# Designing an antibody Fv against an MqsA family antitoxin

A small, acidic protein with cysteine-bearing loops poses a mixed chemical problem. Its carboxylates and backbone groups give up water only at a cost, so a binder must offer them polar partners while also covering the nonpolar side chains nearby. The target here was a bacterial type II toxin-antitoxin system MqsA family antitoxin, possibly a single domain of it.

Target sequence: MTCGICGETTTDGHVTVTLERGRTVAVFRGVPAQVCPQCGEEWVDGEDAKRLDAALAKLVEAGVQVDVRDYAAAA

Starting Fv: VH: EVQLVESGGGLVKPGGSLKLSCAASGFTFSTSAMSWVRQSPEKRLEWVATITSKKGVTYYPDSVKGRFTISRDNAKNTLYLQMSSLRSDDTAIYYCTRLITQLRYFVYWGQGTILTVSS VL: DIVVTQSPKFMSTSAGDRVSITCKARQDIEDNLNWYQQKPGQSPKLLIYRADNRHTGVPDRFTGSGSGTDFTLTISSVQSEDVADYFCQQLKPKRATFGAGTKLELK

Structure prediction before any mutation:
Amino acid sequence: MTCGICGETTTDGHVTVTLERGRTVAVFRGVPAQVCPQCGEEWVDGEDAKRLDAALAKLVEAGVQVDVRDYAAAA
Amino acid sequence: EVQLVESGGGLVKPGGSLKLSCAASGFTFSTSAMSWVRQSPEKRLEWVATITSKKGVTYYPDSVKGRFTISRDNAKNTLYLQMSSLRSDDTAIYYCTRLITQLRYFVYWGQGTILTVSS
Amino acid sequence: DIVVTQSPKFMSTSAGDRVSITCKARQDIEDNLNWYQQKPGQSPKLLIYRADNRHTGVPDRFTGSGSGTDFTLTISSVQSEDVADYFCQQLKPKRATFGAGTKLELK
């Protein structure tokens, strides 16, 4: 894909995504991503982004302060 | 709680310079890409600078390239915008924003600081 | 930069009405389109990201749709608190650009 910041062609990779909302911090390891070789920014596919946001929302609702997990994409 | 607090706006004559600051708290600043977005008196939104988290690479649109410099101090959780050669059409509210590059959106916006460039 | 053209500029409607705001990109941007709401005196607030995903806390009456070049924000039943300016924003390929905005008012 094309990096949304610098316009260079990205490469496939897996990244750690850290998201915060309210008092909750969630860390997702091994998320598939496109990595920009020029600026180093990481771009997650829309389906994975949706799953990450939904997982964060559940953690916030449950009152979790810190959660660290390996990312599991849907089969 | 995420907070972004901009400061440093004011009245400047054309050709002048001004440095904006943005104090960040409530998230991991050092791993976040940060941007400045401005809103004209006509309410037009325009992105004006981004600094990446990983390599600290900076990007600007042609309208400000060569005149504006974005920088960050991760030890102080502070984002900066150095502006020079200011023009009347730089008059705007300047917002500090966090770009979540992984999810491709600007999610946290400060309240803004006002720059007026007038003779 | 990819120009995004937003319409209408102004919309006057009644509470309970269904309204739609459109955003057209000059090039295929896949799903890389976001929608923001800006209430009077406030900074912009994210509503929809990646064309059709509601940000947490956004009411169900806000729906994003579209892909490629044509995108729509729909409010299924307008409430008084929805009086605001609405902006689309693309982030493909190189740099963010914003639509000119739509001002939503109640009659």

All structures and binding effects described here were model predictions, not experimental findings. Numbering runs sequentially along each chain rather than by an antibody scheme. Binder residues carry a VH or VL label, and unlabelled residues belong to the target. The starting Fv, which could not be placed reliably on the target, served as the first lead.

## CDR-H2

Mutant VH S53Y left predicted binding unchanged. It replaced a small hydroxyl side chain with a bulky phenol, but neither version settled into a dependable binding mode, so little could be learned about the position. The mutation was not kept.

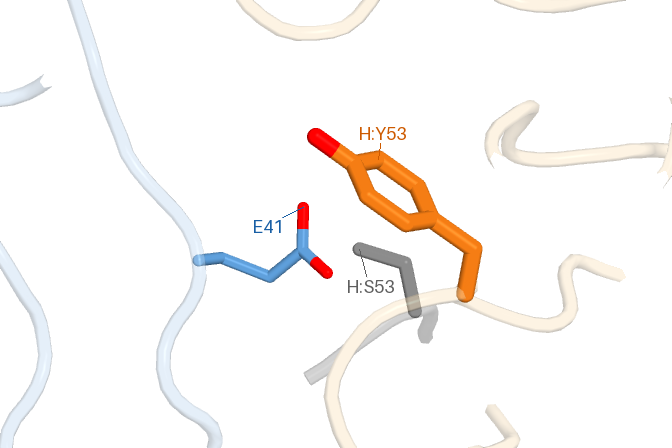
VH S53Y beside target Glu41, with the old side chain in gray, the new one in orange and the target's residues in blue. In every panel, a dashed line is a polar contact in that particular model; the description keeps to bonds found in a majority of the models.

Against the target, the VH Y59F mutant was predicted to perform on par with the current lead. The ring stayed and only its hydroxyl went. With the complex still undefined, the tie could not show whether that hydroxyl mattered, and VH Tyr59 remained.

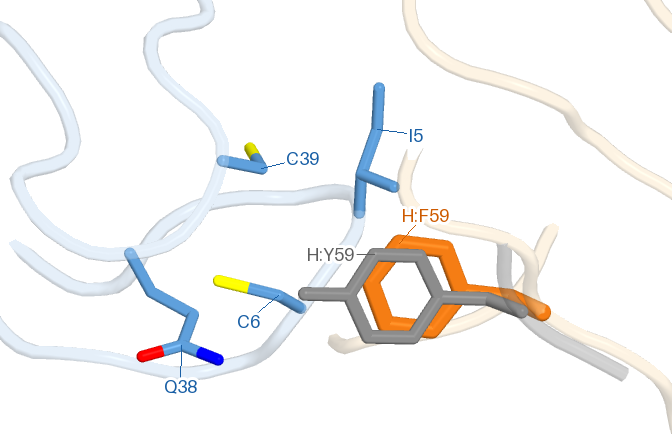
VH Y59F with target Ile5, Cys6, Gln38 and Cys39.

## CDR-H3 and the target's strands

For VH T52N + Q102I, in CDR-H2 and CDR-H3, computed affinity stayed at the level of the current lead. This mutant did show contacts: VH Asn52 hydrogen-bonded to the Cys39 backbone and lay against Glu41, while VH Ile102 met Val17 and Val44. A branched hydrocarbon is a reasonable partner for valines, but the pair brought no advantage and was dropped.

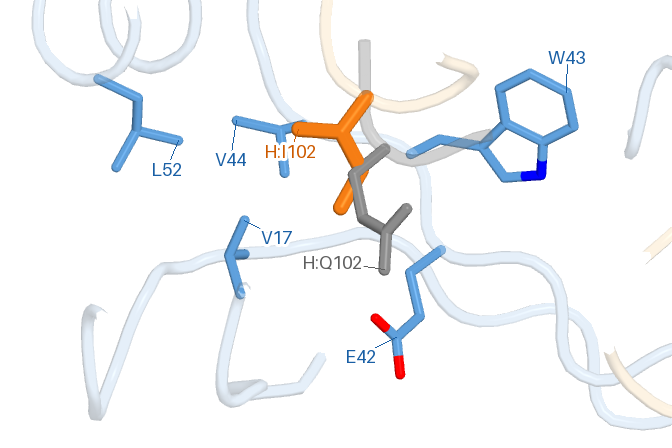
VH Q102I with target Val17, Glu42, Trp43, Val44 and Leu52.

Comparing VH Q102Y + VL R50S with the current lead gave a tie in predicted binding. VH Tyr102 covered Val17, Leu19 and Val44 and formed a hydrogen bond with Glu42, while VL Ser50, in CDR-L2, only grazed Lys50. A benefit from one mutation could have masked a cost from the other, but they were not separated. Neither was retained.

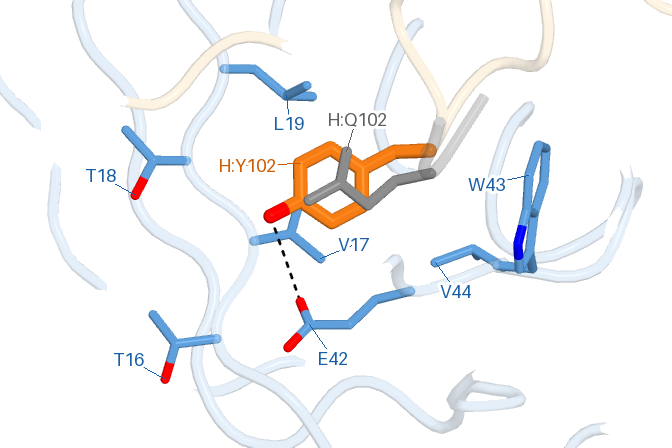
VH Q102Y with target Thr16, Val17, Thr18, Leu19, Glu42, Trp43 and Val44.

The VH L99Y + L103V mutant was expected to bind about as strongly as the current lead. One CDR-H3 leucine grew and the other shrank, yet no reliable placement emerged to interpret. The starting Fv remained the lead.

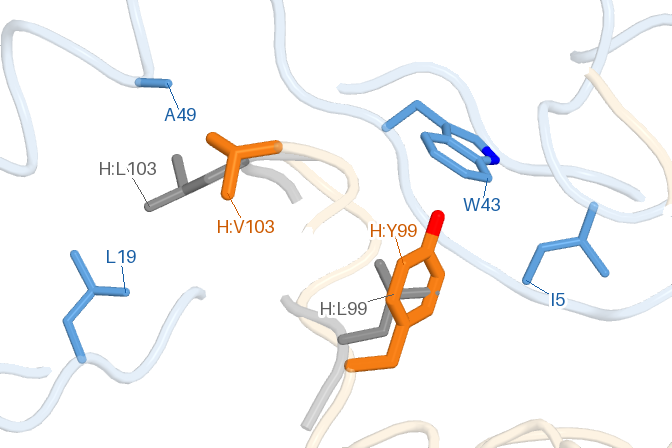
VH L99Y + L103V with target Ile5, Leu19, Trp43 and Ala49.

## VL, the N-terminal loop and Asp45

VL Y49H + K92M strengthened predicted binding and became the current lead. The Fv now had a defined position, with VL Met92 of CDR-L3 lying across Met1, Thr2, Cys3, Gly4 and Trp43. Methionine has roughly the reach of lysine without the charge, which plausibly suited this largely nonpolar patch. VL His49, in the framework, made no consistent contact at this stage, although the gain could only be credited to the pair.

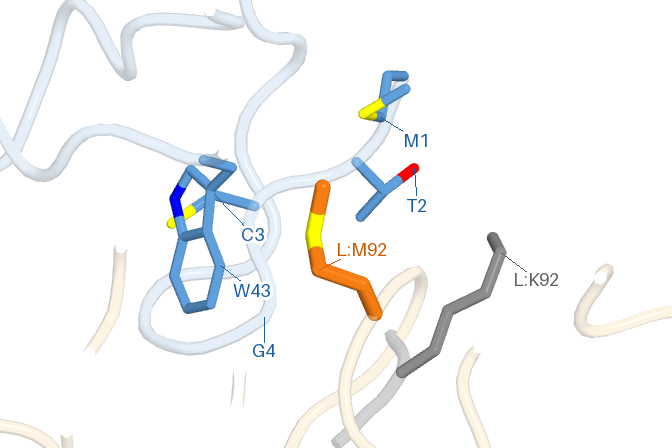
VL K92M with target Met1, Thr2, Cys3, Gly4 and Trp43.

Mutant VL L91V + R95D preserved predicted binding. In CDR-L3, VL Leu91 had rested on Gly4 and Trp43, and VL Arg95 had brushed Gly4 and Ile5; neither replacement kept a steady contact. Elsewhere, VH Gln102 lost its backbone hydrogen bonds with Glu42 and Val44, and VH Thr28 its bond to Glu20. Meanwhile VH Arg98 gained a salt bridge with Glu20 and VH Tyr105 a hydrogen bond to Arg21. These shifts may have balanced out, and the lead stood.

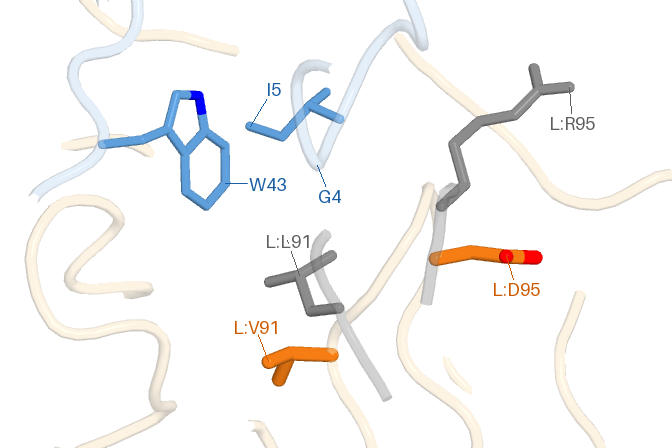
VL L91V + R95D with target Gly4, Ile5 and Trp43.

The VL K94P + R95P mutant was predicted to perform better than the current lead, and both mutations were carried forward. VL Lys94 had hardly reached Gly4, whereas VL Pro94 fitted against Cys3, Gly4, Ile5 and Gly7. VL Pro95 gave up the arginine's marginal contact. A compact ring can approach a glycine-rich loop closely, and consecutive prolines may also have stiffened CDR-L3.

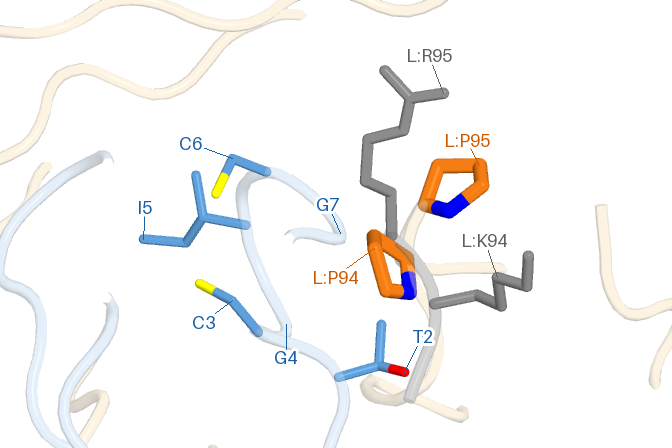
VL K94P + R95P with target Thr2, Cys3, Gly4, Ile5, Cys6 and Gly7.

With VL R50Y, modelled affinity matched that of the current lead. Both side chains hydrogen-bonded to the Val44 backbone, but the tyrosine traded a salt bridge with Asp45 for packing against Asp45, Gly46 and Ala49. Several VH contacts also rearranged. The added surface contact apparently made up for the lost charge pair, and VL Arg50 stayed.

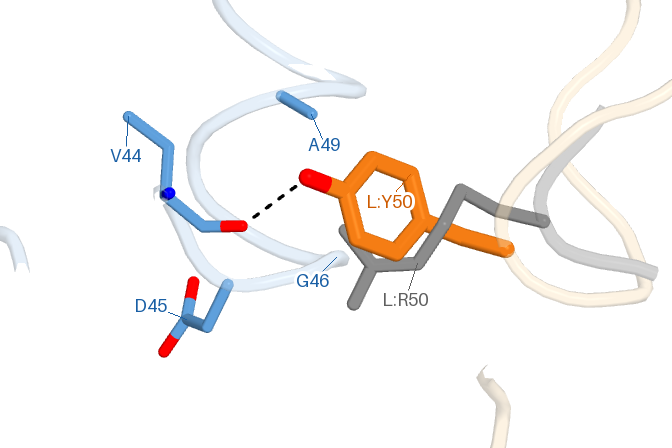
VL R50Y with target Val44, Asp45, Gly46 and Ala49.

## The VH loops and their margins

Between VH V57S + V107A and the current lead, the predicted advantage went to the mutant, which took over as lead. VH Val57 in CDR-H2 had touched Cys39, a contact the serine gave up, and position 107 in CDR-H3 had no stable target contact as either residue. Any benefit was therefore probably indirect. VH Lys55 gained packing and a backbone hydrogen bond at Gln38, and VH Phe27 reached Glu20, although the VH Thr28 bond to Glu20 and the VL Pro94 contact with Cys3 disappeared.

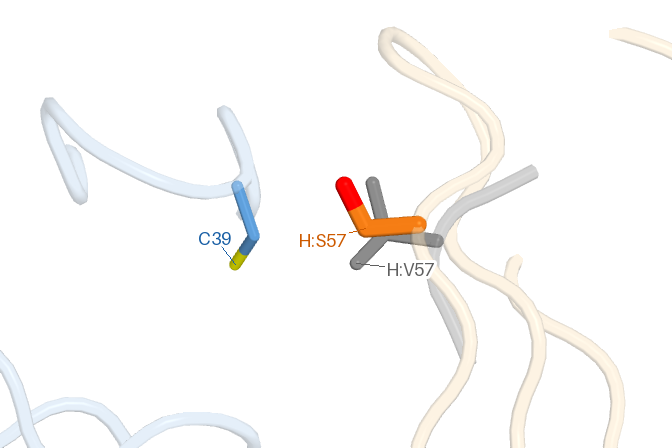
VH V57S with target Cys39.

The VH Q102S + VL H49Y mutant was expected to bind far less strongly than the current lead. VH Gln102 had packed against Val17, Glu42 and Val44, with a hydrogen bond to Glu42 and main-chain pairing to Glu42 and Val44. Serine kept only the Val44 packing, and VH Tyr105 also lost its bond to Arg21. The restored VL Tyr49 kept the contact that the histidine by then made with Asp53 and added a hydrogen bond. This pointed to the serine as the likelier cause, perhaps too short to hold the loop against the strand, though it was not tested alone. Both mutations were discarded.

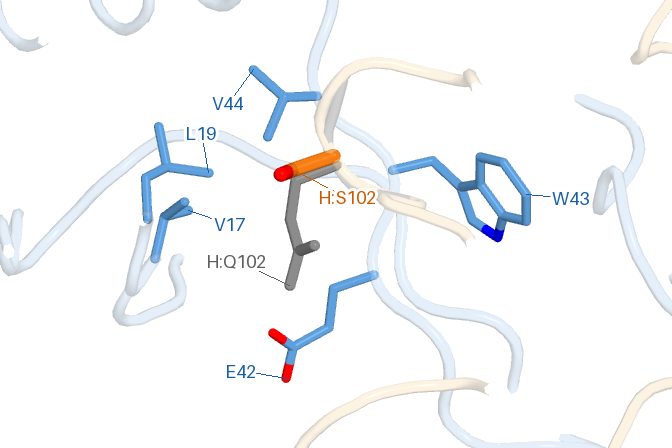
VH Q102S with target Val17, Leu19, Glu42, Trp43 and Val44.

VH Y108N, at the end of CDR-H3, strengthened computed binding and was adopted. The tyrosine had hydrogen-bonded to the Glu20 backbone, while the asparagine made no lasting target contact. VH Arg98 switched from its Glu20 salt bridge to that residue's backbone, VH Thr28 regained its bond to Glu20, and VH Lys54 met Glu41. VH Phe27 left Glu20, and VH Gln102 lost a hydrogen bond to Glu42. Removing the ring may have let neighboring polar groups settle more favorably around Glu20.

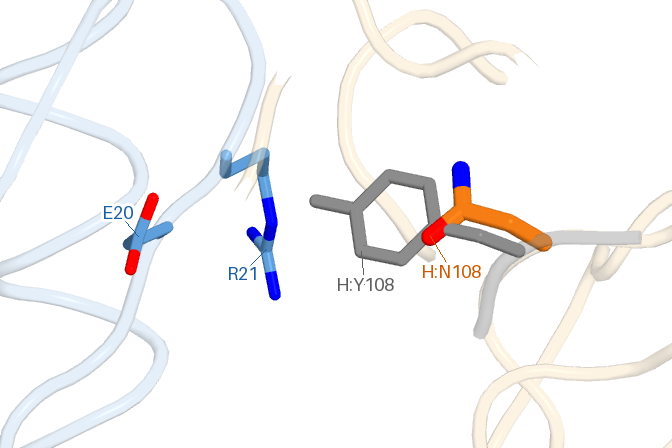
VH Y108N with target Glu20 and Arg21.

Mutant VH I100V enhanced predicted binding and became the current lead. This CDR-H3 residue only skimmed Leu19 with or without the extra carbon, and the one change elsewhere was the loss of VH Lys54 packing on Glu41. The contacts did not explain the gain.

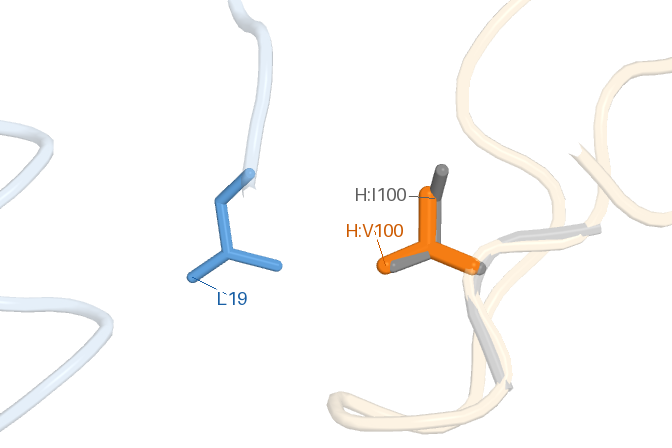
VH I100V with target Leu19.

## The Glu41 to Asp45 stretch

The VH S53D + VL M92R mutant was predicted to perform far worse than the current lead. VH Ser53 had bonded to Glu41 through both backbone and side chain, whereas aspartate put a negative charge beside that carboxylate. VL Arg92 gained a salt bridge with Asp45 and still touched Met1, but lost the methionine's packing on Cys3, Gly4 and Trp43. Neighboring contacts shifted too, including the loss of the VH Thr101 bond to the Glu42 backbone. Charge repulsion and poorer nonpolar packing were both plausible causes, and neither mutation was kept.

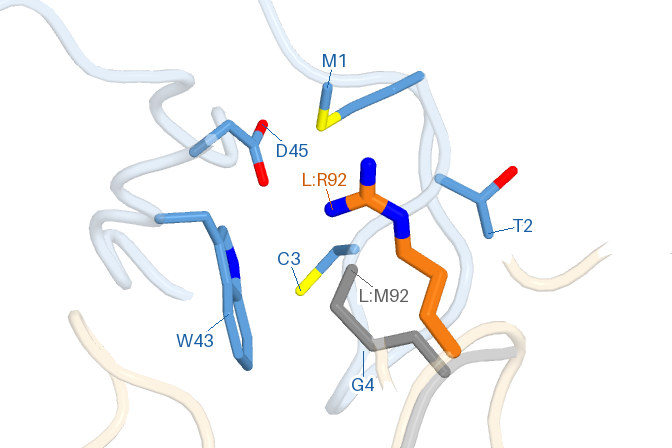
VL M92R with target Met1, Thr2, Cys3, Gly4, Trp43 and Asp45.

For VH R104W, in CDR-H3, predicted affinity fell far below that of the current lead. Tryptophan kept the arginine's packing on Trp43 and its hydrogen bond to the Val44 backbone, and even reached Met1, but the salt bridge with Asp45 was gone. VL Met92 also came off Trp43, and VH Gln102 no longer packed against Val44. The indole probably disturbed its neighbors as well as removing a useful charge, so VH Arg104 stayed.

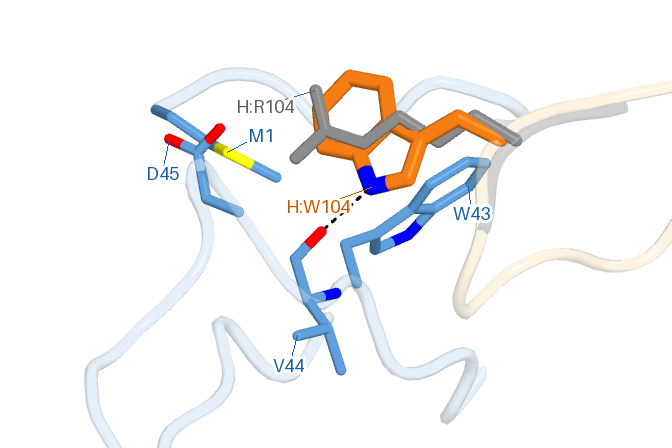
VH R104W with target Met1, Trp43, Val44 and Asp45.

## The interface as a whole

The best design overall combined VH V57S + I100V + V107A + Y108N with VL Y49H + K92M + K94P + R95P. Its predicted binding was far better than that of the starting Fv, and its interface was modelled with confidence.

Final Fv: VH: EVQLVESGGGLVKPGGSLKLSCAASGFTFSTSAMSWVRQSPEKRLEWVATITSKKGSTYYPDSVKGRFTISRDNAKNTLYLQMSSLRSDDTAIYYCTRLVTQLRYFANWGQGTILTVSS VL: DIVVTQSPKFMSTSAGDRVSITCKARQDIEDNLNWYQQKPGQSPKLLIHRADNRHTGVPDRFTGSGSGTDFTLTISSVQSEDVADYFCQQLMPPPATFGAGTKLELK

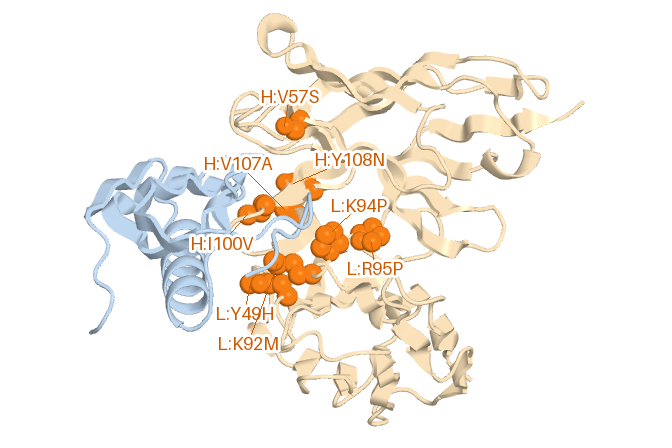
The final complex, with the target in pale blue, the binder in pale orange and side chains that differ from the start as orange spheres.

The predictions favored a CDR-H3 laid along Glu41 to Asp45. VH Thr101 bonded to Glu41 and the Glu42 backbone, while VH Gln102 paired with the main chain and reached Val17 and Val44. VH Arg104 had the clearest individual support, combining Trp43 packing with a positive charge for Asp45. At VL position 50, arginine and tyrosine served about equally.

The N-terminal loop and Trp43 favored uncharged partners, namely VL Met92 and the compact VL Pro94. Near the glutamates, the model placed hydrogen-bond donors: VH Ser53 at Glu41, VH Lys54 at Glu42, and VH Thr28 and VH Arg98 at Glu20. At the margins, smaller side chains did well at VH positions 57 and 107 together, and at 100 and 108 individually.

The predictions argued against a bulky aromatic in place of VH Arg104. Less certainly, since these came from paired mutations, they also disfavored a very short side chain at VH position 102, an acid facing Glu41 and a charge at VL position 92.